Student: The target is primosomal replication protein N from Betaproteobacteria, possibly just one domain of it.
Target sequence: MLTGKLLELAALRYTPAGIPALNFRIVHHSQQVEAGSPRLVECEMPALALGQTALLLAGAKPGDALRLTGFLAAKSLKSRTPVLHVNEIEFLEGIDHGI
Starting antibody, HC then LC, each numbered straight through: VH: QVQLVQSGAEVKKPGSSVKVSCKASGGISSFAFYGWVRQAPGQGLEWVGSVFQGFGDANYARKFQGRVTITADKSSNIAYMELTSLRFEDTAVYYCARSRLKVRPGEGPHIIYYFTVWGQGTTVTVSS VL: QSALTQPPSASGSPGQSVTISCTGTYNDPDYYDDASWYQQHAGKVPKLMIFEDSKRSSGVPDRFSGSKSGNTASLTVSGLQAEDEADYYCSSYDNDNKIYVFGGGTKLTVL

Structure prediction before any mutation:
């Protein structure tokens, strides 16, 4: 599960099976406790949505706050860059939860 | 935080119409639902209908179908509920409520929504 | 058409536990979406307490818990306090018919 703000969206595309696909990036900011010490965390995560979630997300805007659940997988057989494959998405509001 | 502020109380005659507004403010998402829920004196909560802010799709409880129109103005962050052909039993407090959009994967979109933010309510009194 | 059935009242003494049931009575008793629970004090607006069957809203005490088994959702209030005296409503979204449904409500009295 990852919370963050929508950073950028690629153009909507379709898989060979005709399934809508949308690549996007999310930026996460938070404050965590690691080994008893506070730590500011910032990271970007590339993500992929498929199906109806991709169609919905294509209408979203940079800066929208999201909560994503899914699994990590390599971008390709030749690239080990992790991509978050989204299977659940929530559009958050008025949240100051340490993104 | 997200806040919902509704228009003021209304007194209406049977057969007339009422239009209640609901302004959202705070860190609002591009996608959410506005729901309208009423409560007659001494009675429980009754869902009237909802509108999806993203595409403007609206759904209504069967008993209100044909008498209610629920809309959302994306640019102003104002939702409206208009109820026509008012009857004495329409006397109630009408709440505006807002739900985040949550989508689970499945054969079709499985929408999960629940009303996280409520307006203060608008009393509509139908009397002759 | 979906319906959610709640007992009209429930009661308990301070420190006890009370469970309020919410049963789907429509077409397919094994098929009803996630349950939510709302609290409403007299003269106040409703407040979301539980969503997605068992998740507590922000700021809701641990003594409020939700569960679901079959077509019946349950709200349990443990360690009852006087401030828990309120009306409680279950609700669910029917994804097939695209309607939102509230139960009839339960008046919880703290004795």
Nothing here is tested in the lab: the structures and every effect on binding are a model's predictions. Categorise HC Arg104Asn: affinity-enhancing, affinity-reducing, or affinity-neutral.

Tutor: Affinity-reducing, by prediction, so the starting antibody stays the baseline. HC Arg104 sits in CDR-H3, where it packs against target Glu88 and forms a salt bridge with it. The model can't place Asn104 reliably. A likely reason for the loss is charge: asparagine is neutral and can't form that salt bridge.

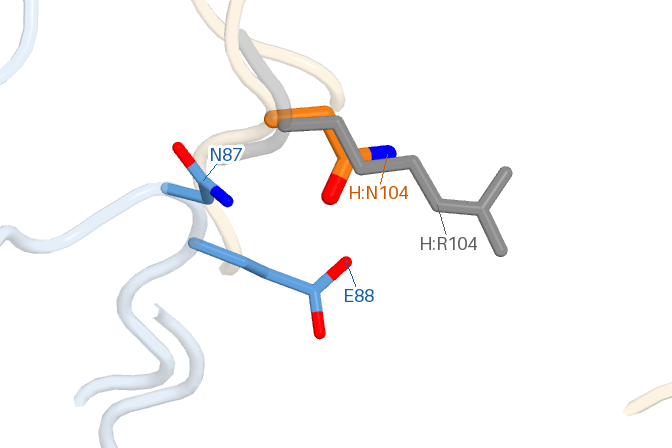
HC Arg104Asn near target Asn87 and Glu88, with the old side chain in gray, the new one in orange and the target in blue. Throughout, dashed lines are the polar contacts of just the one model drawn; a bond that most other predictions lack is treated as absent in the text.

Student: I'm tempted to drop HC Ser29Phe from the panel. Would that mean missing a better binder?

Tutor: No, drop it; predicted binding declines, and the baseline is unchanged. Ser29, in CDR-H1, packs on target Glu93 and hydrogen-bonds to it through its own backbone. With phenylalanine there, the model finds no dependable arrangement. The bulky, nonpolar ring probably suits this spot beside a charged glutamate less well than a small serine.

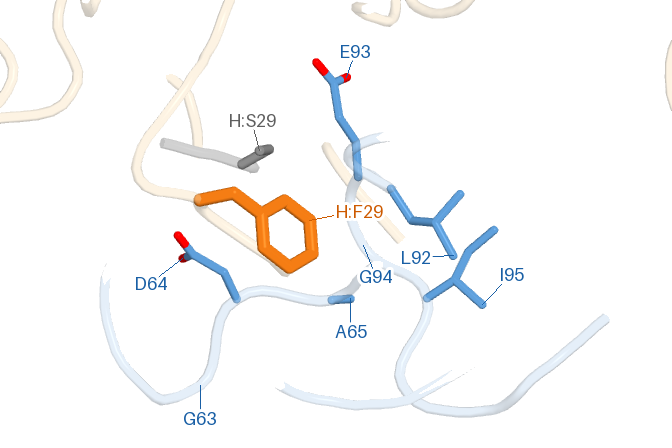
HC Ser29Phe and the surrounding target residues, including Asp64, Glu93 and Gly94.

Student: Is the double change HC Ser30Arg plus HC Pro105Val an upgrade?

Tutor: Yes, an upgrade, and a large one by prediction; this variant becomes the baseline. In CDR-H1, Ser30 makes a hydrogen bond to target Asp64. Arg30 replaces it with a salt bridge to Asp64 and also packs on Lys61. In CDR-H3, Pro105 packs on target Asn87 and Glu88, whereas Val105 packs on Thr53 and Asn87 and adds a backbone-to-backbone hydrogen bond with Asn87. Elsewhere, HC Arg100 gains packing on Glu93, while HC Phe55 loses its packing on Leu56 and HC Tyr114 its hydrogen bond to Glu90. Pairing opposite charges at Asp64 probably helps, but the two changes are never separated.

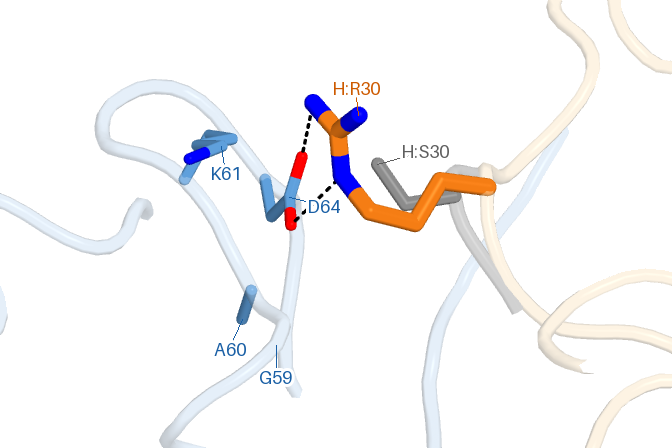
HC Ser30Arg near target Gly59, Ala60, Lys61 and Asp64.

Student: Categorise HC Ser29Gln with HC Thr116Met: affinity-enhancing, affinity-reducing, or affinity-neutral.

Tutor: Affinity-reducing, and strongly so in the model; the baseline holds. Ser29 still has its packing and backbone hydrogen bond at target Glu93, and Thr116, in CDR-H3, packs on target Ile99. Neither replacement gets a trustworthy position. Glutamine is polar like serine but longer, so size may matter at 29, though Thr116Met could share the blame.

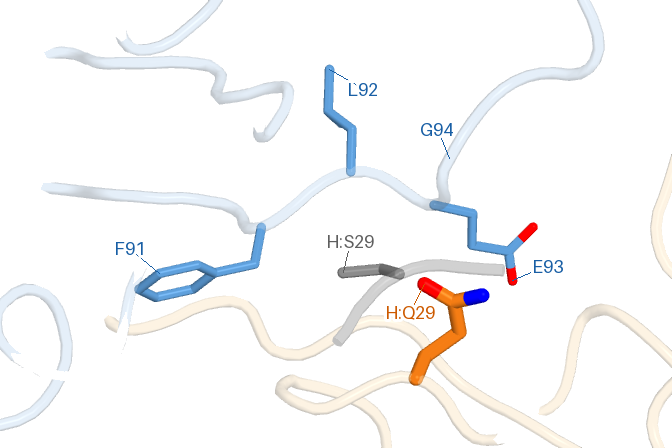
HC Ser29Gln near target Phe91, Leu92, Glu93 and Gly94.

Student: I'm tempted to drop HC Arg30Lys with HC Ile112Leu. Would that mean missing a better binder?

Tutor: No, drop it; binding is predicted to fall sharply, and the baseline keeps Arg30. That arginine packs on target Lys61 and Asp64 and holds a salt bridge with Asp64. Lys30 loses all of this and is left near the like-charged Lys61. Both side chains are positive, so the lost salt bridge is the likelier problem than charge alone. In CDR-H3, Ile112 has no lasting target contact and Leu112 only grazes Glu88, but its share can't be ruled out.

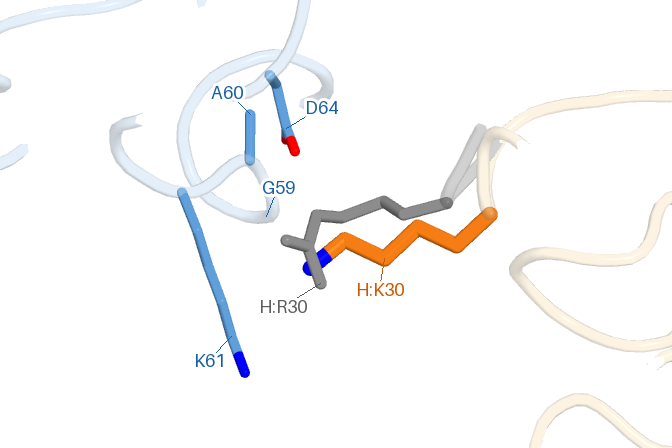
HC Arg30Lys near target Gly59, Ala60, Lys61 and Asp64.

Student: Is HC Ile28Thr together with HC Ser29Asn an upgrade?

Tutor: No, a downgrade, and a large one by prediction, so the baseline stays. Both residues lie in CDR-H1. Ile28 has only slight contact with target Glu93, while Ser29 packs on it and hydrogen-bonds to it through its backbone. The model is unsure where either new residue goes. Asparagine is larger than serine, which may again be unwelcome at 29, but the pair doesn't show which change does the harm.

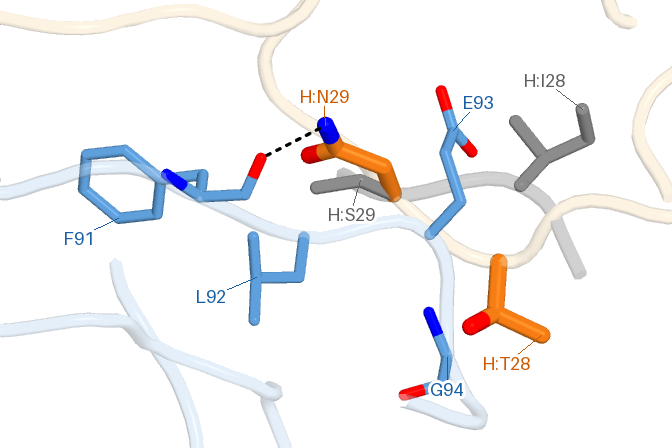
HC Ile28Thr and Ser29Asn near target Phe91, Leu92, Glu93 and Gly94.

Student: Categorise HC Gly26Thr with HC Phe31Ser: affinity-enhancing, affinity-reducing, or affinity-neutral.

Tutor: Affinity-reducing, with a large predicted drop; the baseline is kept. Phe31, in CDR-H1, packs across target Leu56, Gly59, Ala60 and Phe91. Gly26, in the same loop, makes only faint contact with Gly94. Neither new residue is placed with confidence. Serine is small and polar, so it probably can't replace phenylalanine's broad hydrophobic contact, although Gly26Thr may contribute.

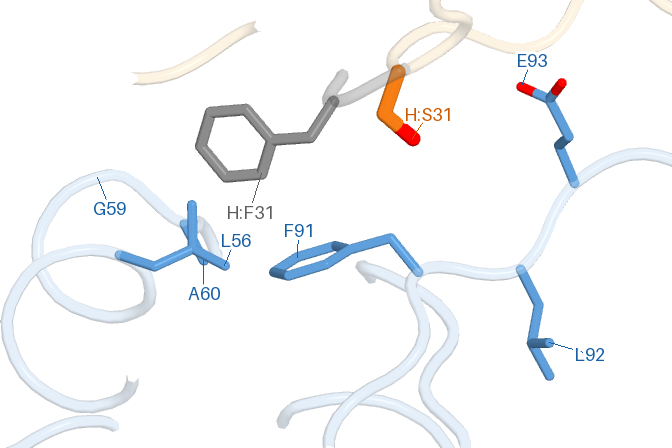
HC Phe31Ser, laid onto the earlier design's pose, near target Leu56, Gly59, Ala60 and Phe91.

Student: I'm tempted to drop HC Ile28Leu with HC Ala32Leu. Would that mean missing a better binder?

Tutor: No, drop it; predicted binding is much weaker, and the baseline stands. Ile28 and Ala32, both in CDR-H1, each touch target Glu93 only lightly, and neither leucine settles into a reliable position. So little contact is at stake that the contacts don't explain so large a loss. Nor can it be assigned to one of the two changes.

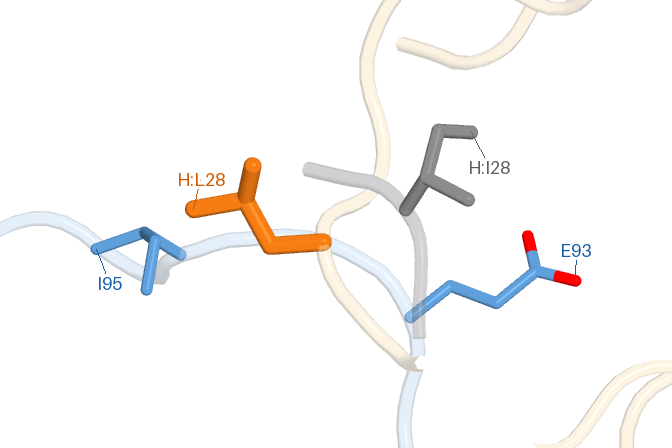
HC Ile28Leu near target Glu93 and Ile95.

Student: Is HC Thr116Asp combined with LC Asp34Tyr an upgrade?

Tutor: No, a downgrade, again a large one in the model, and the baseline doesn't move. HC Thr116 packs on target Ile99, while LC Asp34, in CDR-L1, has no steady contact with the target. Neither new residue has a confident position. A negative charge beside a hydrophobic isoleucine is probably unfavourable, but the light-chain change may matter too.

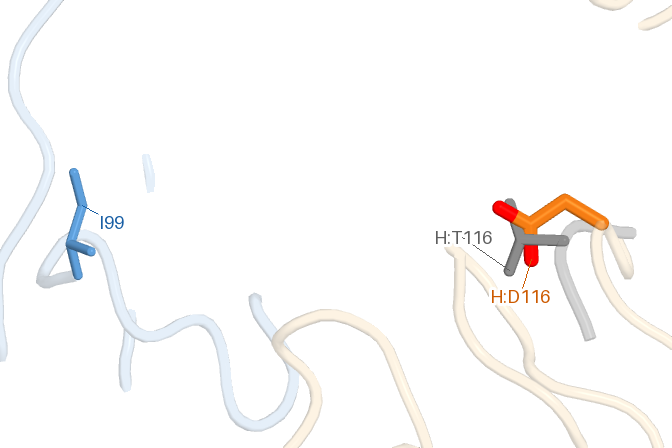
HC Thr116Asp near target Ile99.

Student: Categorise HC Phe52Ile: affinity-enhancing, affinity-reducing, or affinity-neutral.

Tutor: Affinity-reducing, by prediction, so Phe52 remains in the baseline. In CDR-H2, it touches target Leu56 lightly; Ile52 has no lasting contact. HC Phe55 does gain packing on Leu56, and LC Glu52 is no longer close to the like-charged Glu88, but HC Arg98 loses its packing on Glu93. Isoleucine is hydrophobic too, so its smaller size, without an aromatic ring, may be what costs the contact.

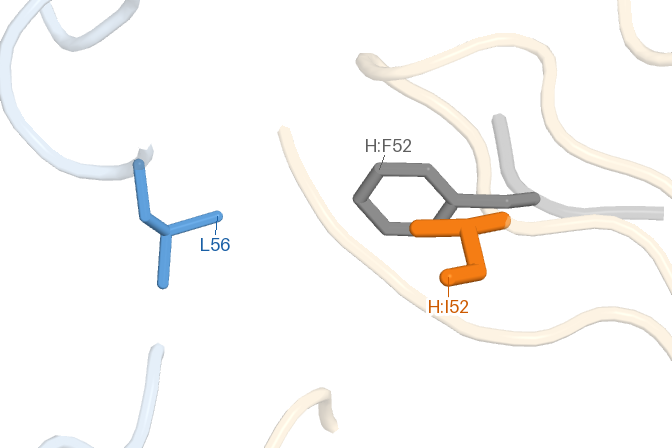
HC Phe52Ile near target Leu56.

Student: I'm tempted to drop HC Gly27Phe with HC Thr116Ile. Would that mean missing a better binder?

Tutor: No, drop it; binding is predicted to decline, and the baseline carries on. Yet the contacts look good. Phe27, in CDR-H1, keeps glycine's backbone-to-backbone hydrogen bond with target Gly94 and adds packing on Glu93 and Gly94. Ile116 packs on Ile99, as threonine does. HC Phe55 gains packing on Leu56, while HC Arg100 loses its packing on Glu93. These contacts don't clearly explain the result.

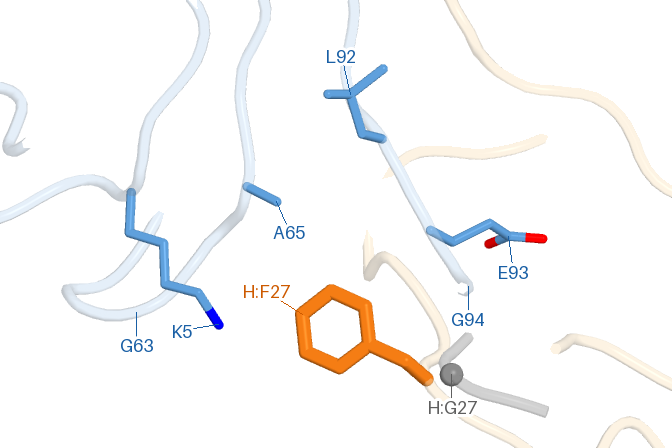
HC Gly27Phe near target residues including Leu92, Glu93 and Gly94.

Student: Is HC Phe31Tyr plus HC Leu101Val an upgrade?

Tutor: No, a downgrade, and a large one by prediction; the baseline retains both residues. Phe31 covers target Leu56, Gly59, Ala60 and Phe91. Leu101, in CDR-H3, packs on Leu56 and shares a backbone-to-backbone hydrogen bond with Phe91. The model can't position either replacement confidently. Tyrosine adds a polar hydroxyl and valine is smaller than leucine, so either could weaken this hydrophobic patch.

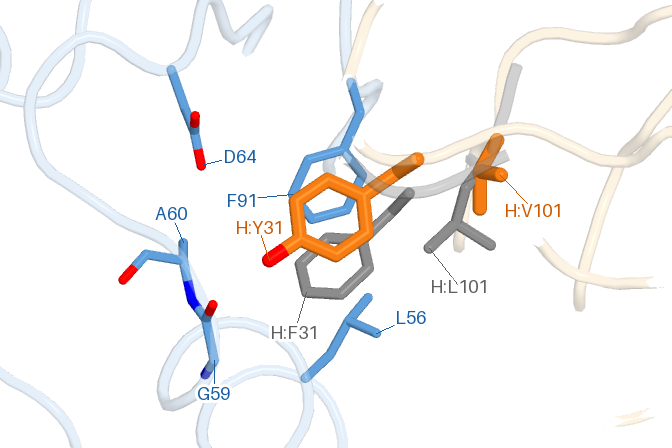
HC Phe31Tyr and Leu101Val near target Leu56, Gly59, Ala60, Asp64 and Phe91.

Student: Categorise HC Pro109Leu: affinity-enhancing, affinity-reducing, or affinity-neutral.

Tutor: Affinity-enhancing, by prediction, and Leu109 joins the baseline. In CDR-H3, proline packs on target Gln52, and leucine does the same. The contacts therefore don't explain the gain, but as a single change it can be credited to this position.

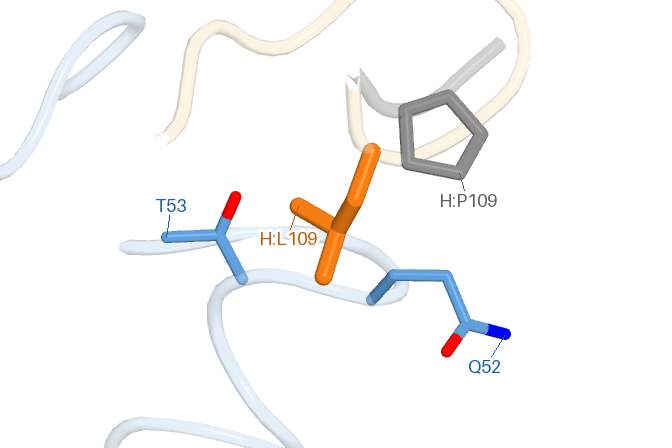
HC Pro109Leu near target Gln52 and Thr53.

Student: I'm tempted to drop HC Phe55Tyr with HC Gly108Pro. Would that mean missing a better binder?

Tutor: Yes, keep it; the model expects better binding, and both changes enter the baseline. Phe55, in CDR-H2, only brushes target Leu56. Tyr55 also touches lightly, but reaches Leu55, Leu56 and Gly59. In CDR-H3, neither Gly108 nor Pro108 has a steady target contact. Tyrosine's wider reach may help, but the pair leaves the credit open.

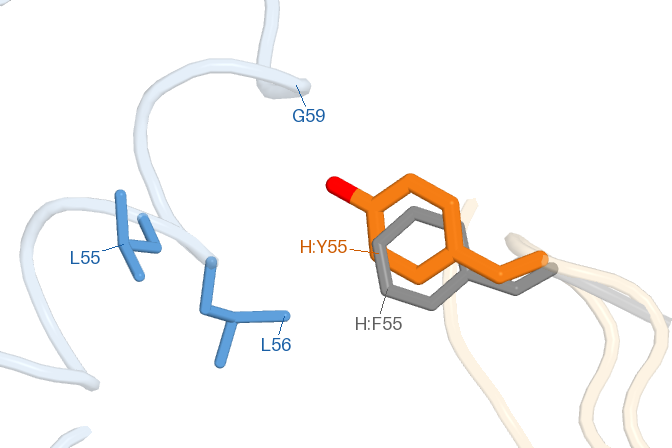
HC Phe55Tyr near target Leu55, Leu56 and Gly59.

Student: Is HC Arg98His with HC Val105Trp an upgrade?

Tutor: No, a downgrade, and a large one by prediction; the baseline is unchanged. Both residues are in CDR-H3. Arg98 packs on target Glu93 and forms a salt bridge with it; His98 keeps only the packing. Trp105 keeps valine's backbone-to-backbone hydrogen bond and packing at Asn87 but loses Thr53. HC Arg100 picks up a salt bridge with Glu93 and packing on Glu90, and HC Val103 packs on Ile89, while HC Ser29 loses both its contacts with Glu93. The missing Arg98 salt bridge is a plausible cause, but Trp105 can't be cleared.

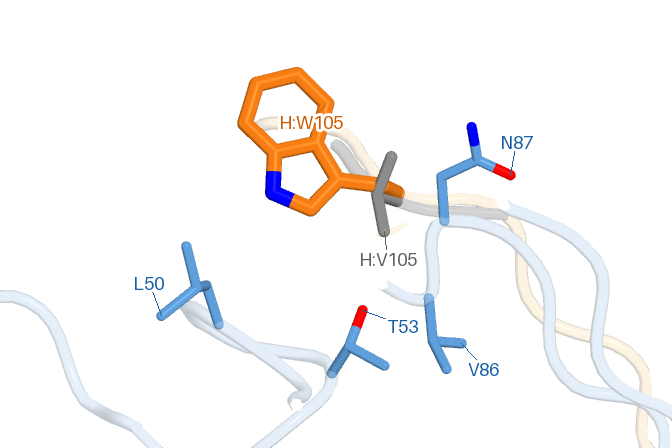
HC Val105Trp near target Leu50, Thr53, Val86 and Asn87.

Student: Which design comes out best overall?

Tutor: The current baseline, predicted to bind far better than the starting antibody. It carries HC Ser30Arg, Phe55Tyr, Pro105Val, Gly108Pro and Pro109Leu.
Best design, HC then LC: VH: QVQLVQSGAEVKKPGSSVKVSCKASGGISRFAFYGWVRQAPGQGLEWVGSVFQGYGDANYARKFQGRVTITADKSSNIAYMELTSLRFEDTAVYYCARSRLKVRVGEPLHIIYYFTVWGQGTTVTVSS VL: QSALTQPPSASGSPGQSVTISCTGTYNDPDYYDDASWYQQHAGKVPKLMIFEDSKRSSGVPDRFSGSKSGNTASLTVSGLQAEDEADYYCSSYDNDNKIYVFGGGTKLTVL

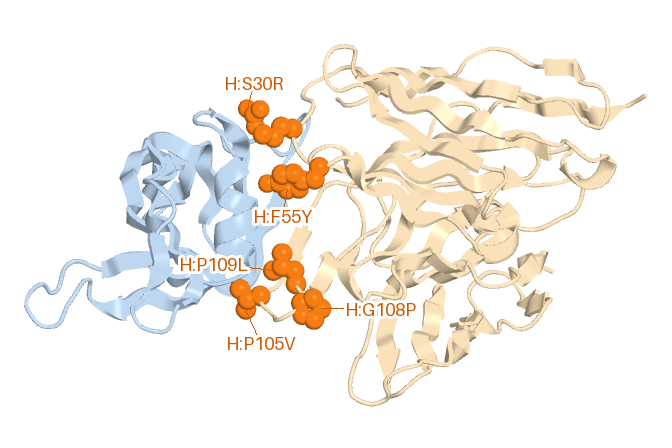
The whole complex, with the target in pale blue, the binder in pale orange and the side chains that differ from the start as orange spheres.

Student: So what does this target want from a binder?

Tutor: The predictions favor a heavy chain that answers the target's acidic residues with positive charge. Arg30 pairs with Asp64, Arg98 with Glu93, Arg100 with Glu90, and Lys102 and Arg104 with Glu88. Keep Arg104, since asparagine alone does worse there. Arginine also looks preferable to lysine at 30 and to histidine at 98, though both of those were tested in pairs.

Between the charges, the target wants hydrophobic contact. Phe31 covers Gly59, Ala60 and Phe91, and Leu101 packs on Leu56 and Phe91. Their replacements fail only in pairs, so each residue's own weight is uncertain. Phe52 is favored over isoleucine, and Leu109 over proline, each as a single change. CDR-H3 also lines up backbone hydrogen bonds from Leu101, Val103 and Val105 to target Phe91, Ile89 and Asn87.

Keep position 29 small: phenylalanine does worse alone, and glutamine and asparagine do worse in pairs. Be wary of replacing Thr116, as methionine, aspartate and isoleucine all appear in losing pairs. Above all, avoid giving up a salt bridge to an acidic target residue.